Side-chain requirements of a minibinder against a VOC domain-containing protein

The site considered here, on a VOC domain-containing protein, poses a problem of mixed chemistry. Its strands expose valines and tyrosines, which invite burial by nonpolar groups, while nearby carboxylates and backbone carbonyls need either water or a polar partner. A binder has to cover the former without stranding the latter.

The target sequence, which may be one domain of the protein, is: MALKWYTVVVDCRDPQAQAHWWAEALDWTVVYDTPDEAVAVPRYALEGPEHEEDPDAWMRRGQGLVFVPVPEGKEVKNRLHLDLAPHTSQDRDAEIQRLLDLGASHVDVGQTEADTFTVLADPEGNEFCVLSSRDG

The starting design, a helical minibinder of 81 residues, is: QLRFPYPLREERYDLAIAFARAARRGVGALERVLRELESALREARRYRREHPGEGAEEVARMIRFLRRMIRAAREEIARRR

Predicted complex (target, then binder):
């Protein structure tokens, strides 16, 4: 069994604002909320026993986002980004508009009209993609 | 069981999740987590006394975290009673 991808740590200027933004974007919950550190996790990560003895079930508990402060702003595009995807039952255009209304912005990182994904940035400029709808 | 002095950030993550899970289960689970947080705070303070200066910033962050979580647990228990 390999190591579990446990968290992604996001350096940011405002950990509390970033954690709440991403929690609202993903319909996650903020479980720790201070200027020094903030944490958002999927709601399903809170289900099940306190101690998971089945390693496969433990692997499936999902990842969290940890936000920690740095003094510098973002100067160049990120080398890693998140991909988000709607289920085929969702209205993809409505979800993209909801993210824009929350404070995301369109960004150009070289994609074209032939690409099926949409590139957005969070309020601090971190790029992420909204993929085409899928159910697999 | 908390591990000192390193890595304290991951332990804060795990404790925050444990508190959130306990809140979904009820006041009894919250009381158990509160006792664990109080025990962890005693251990962190003991470590600081026995190892002055070693990892002082991380130990202080852990102590601040534990105090905040203890307050949150006590407030939530009081709200439900």
């Amino acid at each position: 069994m390999a190591l579990k991808w446990y968290t992604v740590v996001v350096d940011c200027r405002d950990p509390q604002a970033q954690a709440h933004w991403w929690a609202e974007a993903l319909d996650w919950t903020v479980v720790y909320d201070t200027p020094d550190e903030a944490v958002a996790v999927p709601r399903y990560a809170l289900e099940g026993p306190e101690h998971e003895e089945d390693p496969d079930a433990w692997m499936r508990r999902g990842q969290g986002l940890v936000f920690v402060p740095v003094p510098e702003g973002k100067e160049v595009k990120n080398r890693l980004h998140l991909d988000l995807a709607p289920h085929t039952s969702q209205d993809r255009d409505a979800e993209i508009q909801r993210l824009l209304d929350l404070g995301a912005s369109h960004v150009d990182v070289g994609q074209t009209e032939a690409d099926t994904f949409t590139v957005l940035a969070d309020p601090e400029g971190n790029e992420f993609c909204v993929l085409s709808s899928r159910d697999g | 069981q908390l591990r000192f002095p390193y890595p304290l950030r991951e332990e804060r993550y795990d404790l925050a999740i444990a508190f959130a899970r306990a809140a979904r289960r009820g006041v009894g689970a919250l009381e158990r987590v509160l006792r664990e947080l109080e025990s962890a705070l005693r251990e962190a303070r003991r470590y600081r006394r026995e190892h002055p200066g070693e990892g002082a910033e991380e130990v202080a962050r852990m102590i601040r975290f534990l105090r905040r979580m203890i307050r949150a647990a006590r407030e939530e228990i009081a709200r439900r009673r």

All structures and binding effects described here come from computation rather than experiment. Each step applies one or more substitutions to the running best and is compared with it.

1. The substitution is P to D at position 7, in a binder loop that has no steady contact with the target. Per the model, it probably enhances recognition of the target. The aspartate finds no lasting partner either, so the contacts do not explain the gain. D7 is carried forward.

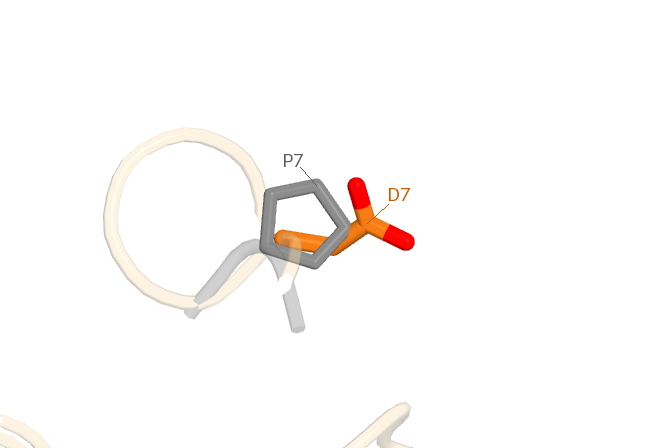
P to D at position 7, with the old side chain gray and the new one orange; target residues, blue in other close-ups, are too distant to draw. These views use one predicted model apiece and draw its polar contacts as dashes; the text follows the consensus of the predictions, so the two can differ.

2. This step combines Q to S at position 1, A to I at position 16 and I to L at position 17. Binder Q1 is an unengaged loop residue, while in helix 1, A16 touches target V31 and I17 touches target V41 and L46. In the complex, the combination is predicted to be roughly affinity-neutral. The larger I16 reaches target Y32 as well as V31, and binder R68 also meets Y32, but L17 keeps only V41. Binder R64 loses its salt bridge to target D36, and binder E36 no longer lies near the like charge of target E50. Gains and losses may cancel, and the running best is unchanged.

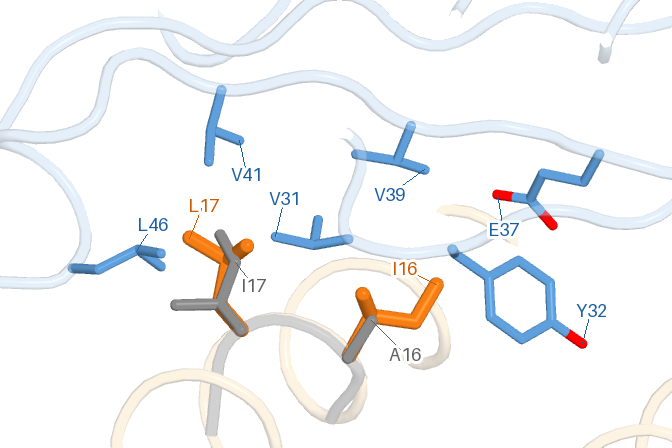
A to I at position 16 and I to L at position 17, with target V31, Y32, V41 and L46.

3. Helix 1 receives R to K at position 12, A to Q at position 16 and R to N at position 21. Beforehand, R12 forms a salt bridge with target E37, A16 touches target V31, and R21 hydrogen-bonds to the backbone of target A45 while resting on L46. The variant is predicted to bind far more loosely and is discarded. It cannot be placed reliably on the target, so its contacts are unknown. A polar amide facing valine and shorter side chains at two polar contacts could all contribute, but their effects cannot be separated.

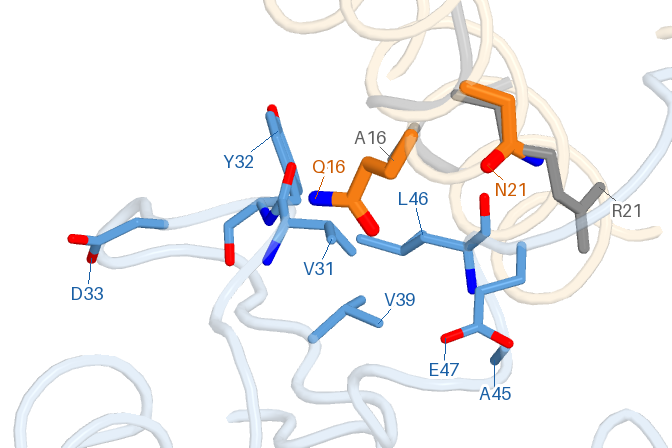
R to N at position 21 and A to Q at position 16, overlaid on the earlier design's pose, with target V31, Y32, A45 and L46.

4. Here D to S at position 7 accompanies A to I at position 16 and I to L at position 17. Binder D7 has no steady partner, A16 touches target V31, and I17 touches target V41 and L46. The variant is thought to leave the binder better able to bind. Binder I16 and R68 again gain target Y32, and L17 again gives up L46. Binder R21 and A22 now meet target E50, binder E36 is no longer close to that like charge, and binder R25 loses its hydrogen bond to the backbone of target G48. Fuller coverage of Y32 and E50 may help, but the same helix substitutions bring no net gain in step 2, so no single change earns the credit. All three are carried forward.

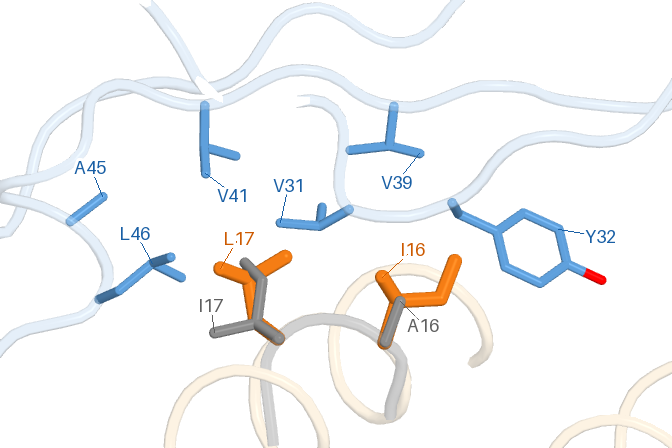
I to L at position 17 and A to I at position 16, with target V31, Y32, V41 and L46.

5. The substitutions are Y to S at position 13, L to W at position 17 and F to E at position 65. Binder Y13, in helix 1, lies against target Y6, T7, V39, G64 and V66 and hydrogen-bonds to the G64 backbone. L17 touches target V41, and F65, in helix 3, touches target Y32. Per the model, the combination probably impairs recognition severely. No trustworthy arrangement of the complex emerges, and the variant is dropped. Removing two aromatic rings while adding bulk at position 17 plausibly spoils the nonpolar fit.

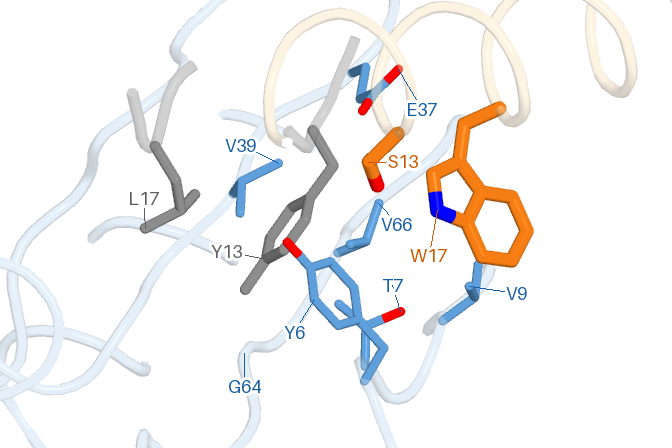
Y to S at position 13 and L to W at position 17, with target Y6, T7, V39, G64 and V66.

6. The single substitution Y to I at position 13 replaces the ring that spans target Y6, T7, V39, G64 and V66. It is computed to be an affinity-reducing change. Isoleucine reaches only V66 and cannot make the hydrogen bond to G64, while binder D14 and A22 lose their packing against target Y6 and E50, respectively. Hydrophobicity alone seems a poor replacement for the reach and hydroxyl of tyrosine, which is retained.

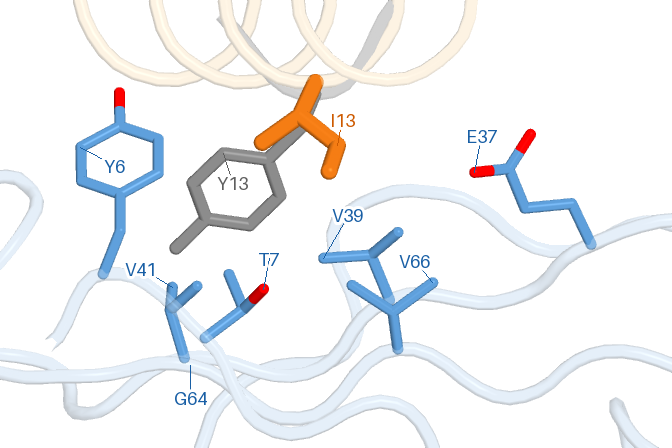
Y to I at position 13, with target Y6, T7, V39, G64 and V66.

7. The substitution F to W at position 65 enlarges the ring resting on target Y32. The variant is predicted to bind more loosely. Tryptophan hydrogen-bonds to Y32 instead of packing against it, and binder Y13, D14 and A20 lose packing against target G64, Y6 and L46, respectively. The bulkier ring in helix 3 may disturb the seating of helix 1. F65 stays.

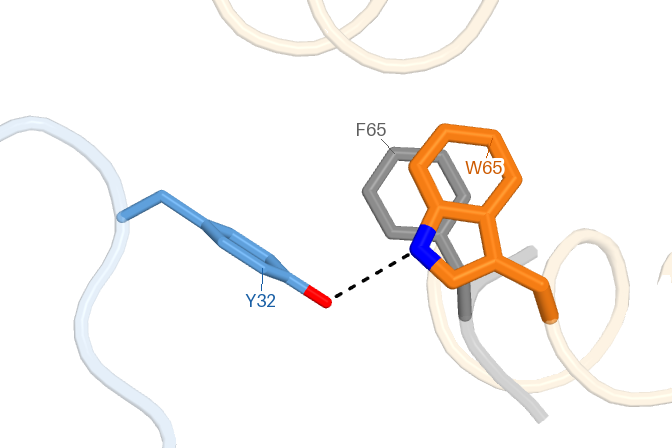
F to W at position 65, with target Y32.

8. The substitution is R to Q at position 21, where arginine hydrogen-bonds to the backbone of target A45 and touches target L46, E50 and the like-charged R61. The variant is expected to leave the binder less able to bind. Glutamine keeps the A45 and L46 contacts but loses the others, and target E50 also loses its contact with binder A22 and its salt bridge with binder R25. A long cation near E50 is apparently worth more than relief from repulsion by R61, and R21 stays.

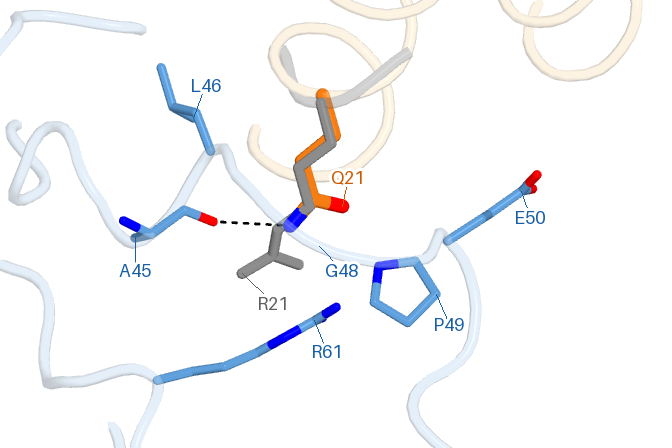
R to Q at position 21, with target A45, L46, E50 and R61.

9. The substitution R to D at position 3 reverses a charge in a binder loop, at a residue with no lasting target contact. Per the model, it probably leaves recognition intact. The aspartate is equally unengaged and presumably too remote for its charge to matter. It is not adopted.

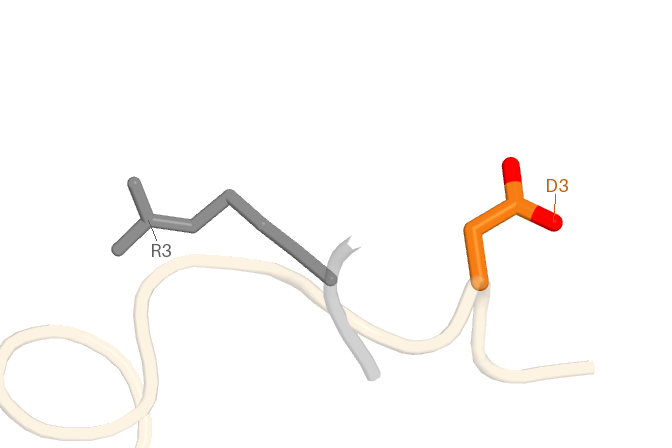
R to D at position 3, with the old binder overlaid on the new pose and no target residue near enough to draw.

10. The substitution E to A at position 10 alters a helix 1 residue that has no steady partner on the target. It is modelled as an affinity-enhancing change. Alanine makes no steady contact either, so any explanation is indirect: it favors helix formation, and it removes a negative charge from a binder facing an acidic site. A10 is carried forward.

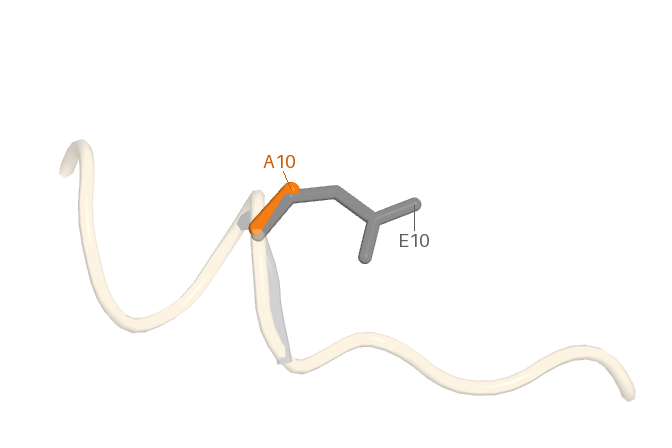
E to A at position 10, with no target residue near enough to draw.

11. The substitution is R to H at position 68, where helix 3 lies against target Y32 and T34. Binding is predicted to be looser. Histidine keeps both contacts, but elsewhere target E50 loses its packing with binder R21 and A22 and its salt bridge with binder R25. The local contacts do not explain the result, although arginine's charge may suit this acidic region. R68 stays.

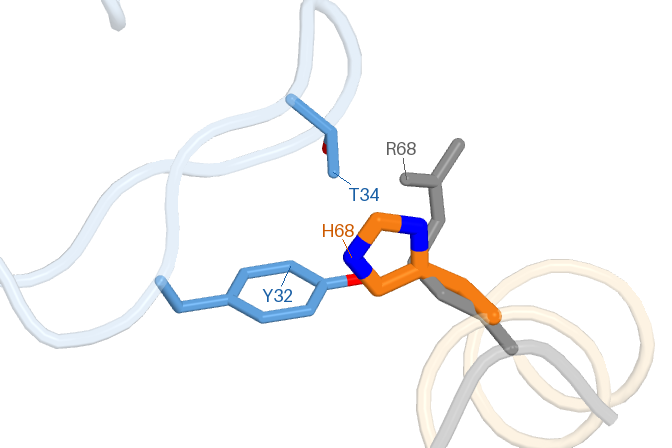
R to H at position 68, with target Y32 and T34.

12. The substitution G to P at position 28 falls in helix 2, at a residue that does not engage the target. The variant is thought to leave the binder about as able to bind as before. Proline adds no contact, and its backbone restriction appears to be tolerated. The running best is unchanged.

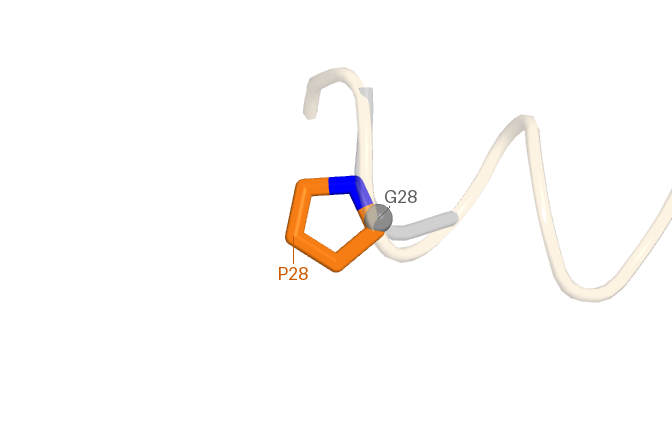
G to P at position 28, with no target residue near enough to draw.

13. The substitution Y to I at position 13 is now made in the binder carrying A10, where the tyrosine touches target Y6, T7, V39, V41, G64 and V66. Per the model, it probably impairs recognition greatly. Isoleucine keeps only V39 and V66, and the G64 hydrogen bond disappears. Binder R9 also leaves target V9 and V66, and binder R64 loses its salt bridge to target D36. Together with step 6, this suggests that Y13 anchors the wider interface, and it is again retained.

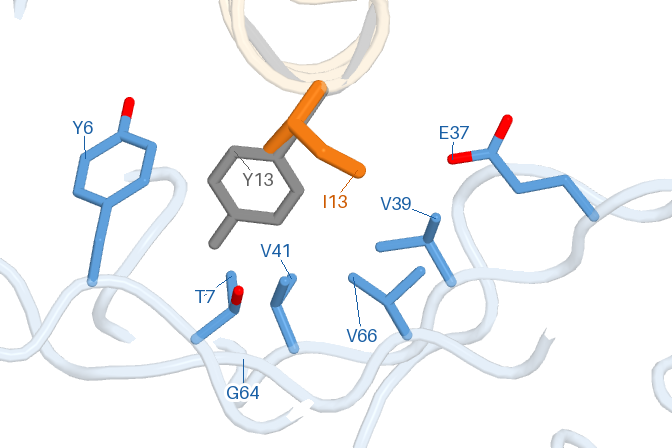
Y to I at position 13, with target Y6, T7, V39, V41, G64 and V66.

14. The substitution S to T at position 39 adds a methyl group to a helix 2 residue without a steady target contact. The change is computed to be essentially affinity-neutral. Threonine also finds no partner, which probably accounts for the indifference, and it is not adopted.

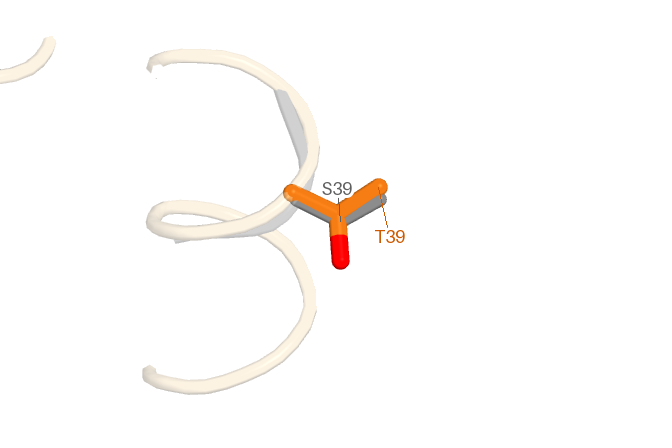
S to T at position 39, with no target residue near enough to draw.

15. The substitution is R to L at position 24 in helix 1, where arginine rests on target L46 and hydrogen-bonds to its backbone. The variant is expected to bind more loosely. Leucine preserves the packing but not the hydrogen bond, while binder L17 loses target V41 and binder R21 loses its packing against target E50 and R61. The polar tip of arginine may help hold this part of the helix in place. R24 stays.

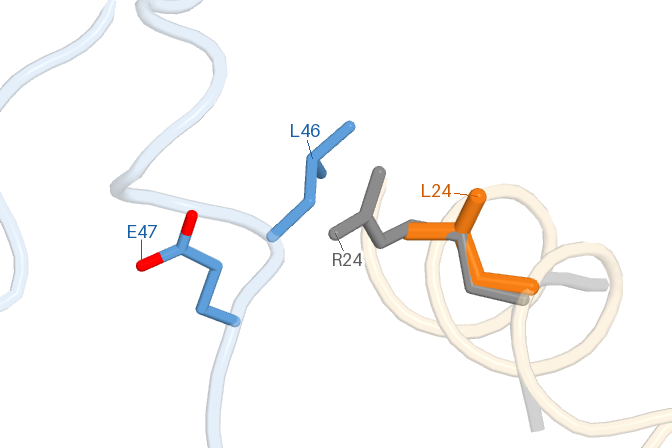
R to L at position 24, with target L46 and E47.

16. This step combines Q to G at position 1, G to P at position 28 and R to H at position 68. Of the old residues, only R68 touches the target, at Y32 and T34. The variant is thought to leave the binder less able to bind. Histidine again keeps both contacts, but binder R21 and A22 lose target E50, and binder R25 loses target P49. Steps 11 and 12 point to histidine as the likely cause, although the glycine at position 1 is not tested alone. None of the three is kept.

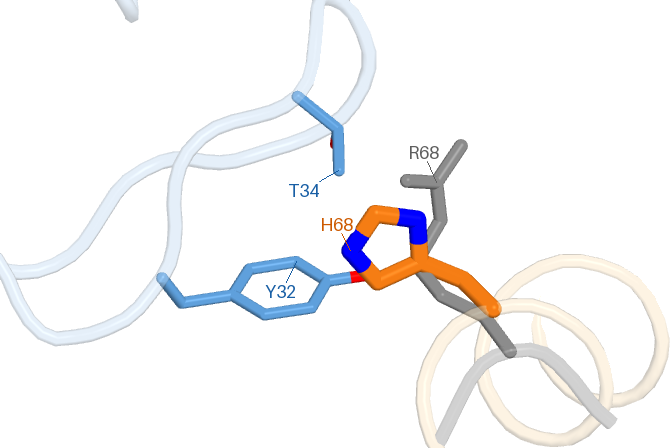
R to H at position 68, with target Y32 and T34.

17. The substitution E to R at position 36 reverses the charge of a helix 2 residue that hydrogen-bonds to target H51. The variant is predicted to bind much like the running best. Arginine trades that bond for a salt bridge with target E50, while binder R21 and A22 lose E50 and binder R25 loses target P49. The new ion pair seems only to offset these losses, and it is not adopted.

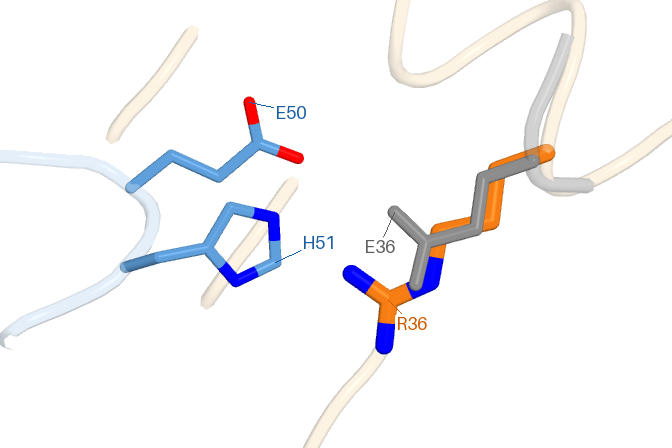
E to R at position 36, with target E50 and H51.

The best design overall is the one from step 10. It differs from the start by P to S at position 7, E to A at position 10, A to I at position 16 and I to L at position 17. It is predicted to bind far better than the starting design, and its interface is modelled with confidence.

Its sequence is: QLRFPYSLRAERYDLILAFARAARRGVGALERVLRELESALREARRYRREHPGEGAEEVARMIRFLRRMIRAAREEIARRR

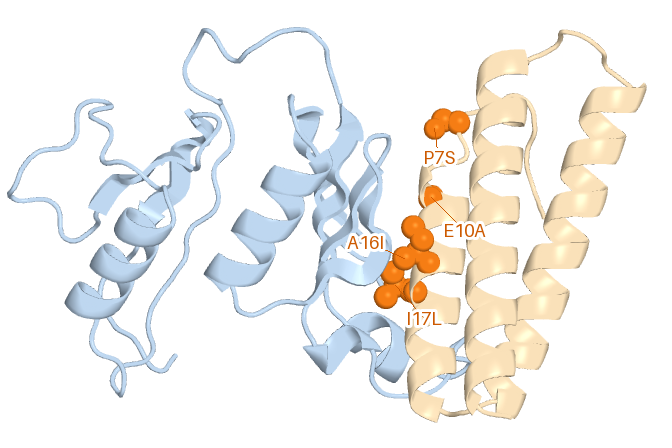
The final complex, with the target pale blue, the binder pale orange and the side chains that differ from the start as orange spheres.

The predictions favor an interface carried mainly by helix 1. At its center is a tyrosine at binder position 13, whose ring covers the target's strands and whose hydroxyl can bond to the backbone of target G64. Aliphatic residues at positions 16, 17 and 20 cover target V31, Y32, V41 and L46. Arginines at positions 21 and 24 combine packing with hydrogen bonds to the target backbone. In helix 3, phenylalanine at position 65 and arginine at position 68 are preferred against target Y32. Binder R12, R25, R32 and R64 pair with the target's surrounding carboxylates, although none is tested alone.

The predictions disfavor a smaller, nonaromatic residue at position 13, tryptophan at position 65, and shorter, largely uncharged replacements for the arginines at positions 21, 24 and 68. Away from the interface, they are indifferent to the substitutions tried at positions 3, 28 and 39, but favor replacing the proline at position 7 and placing alanine at position 10.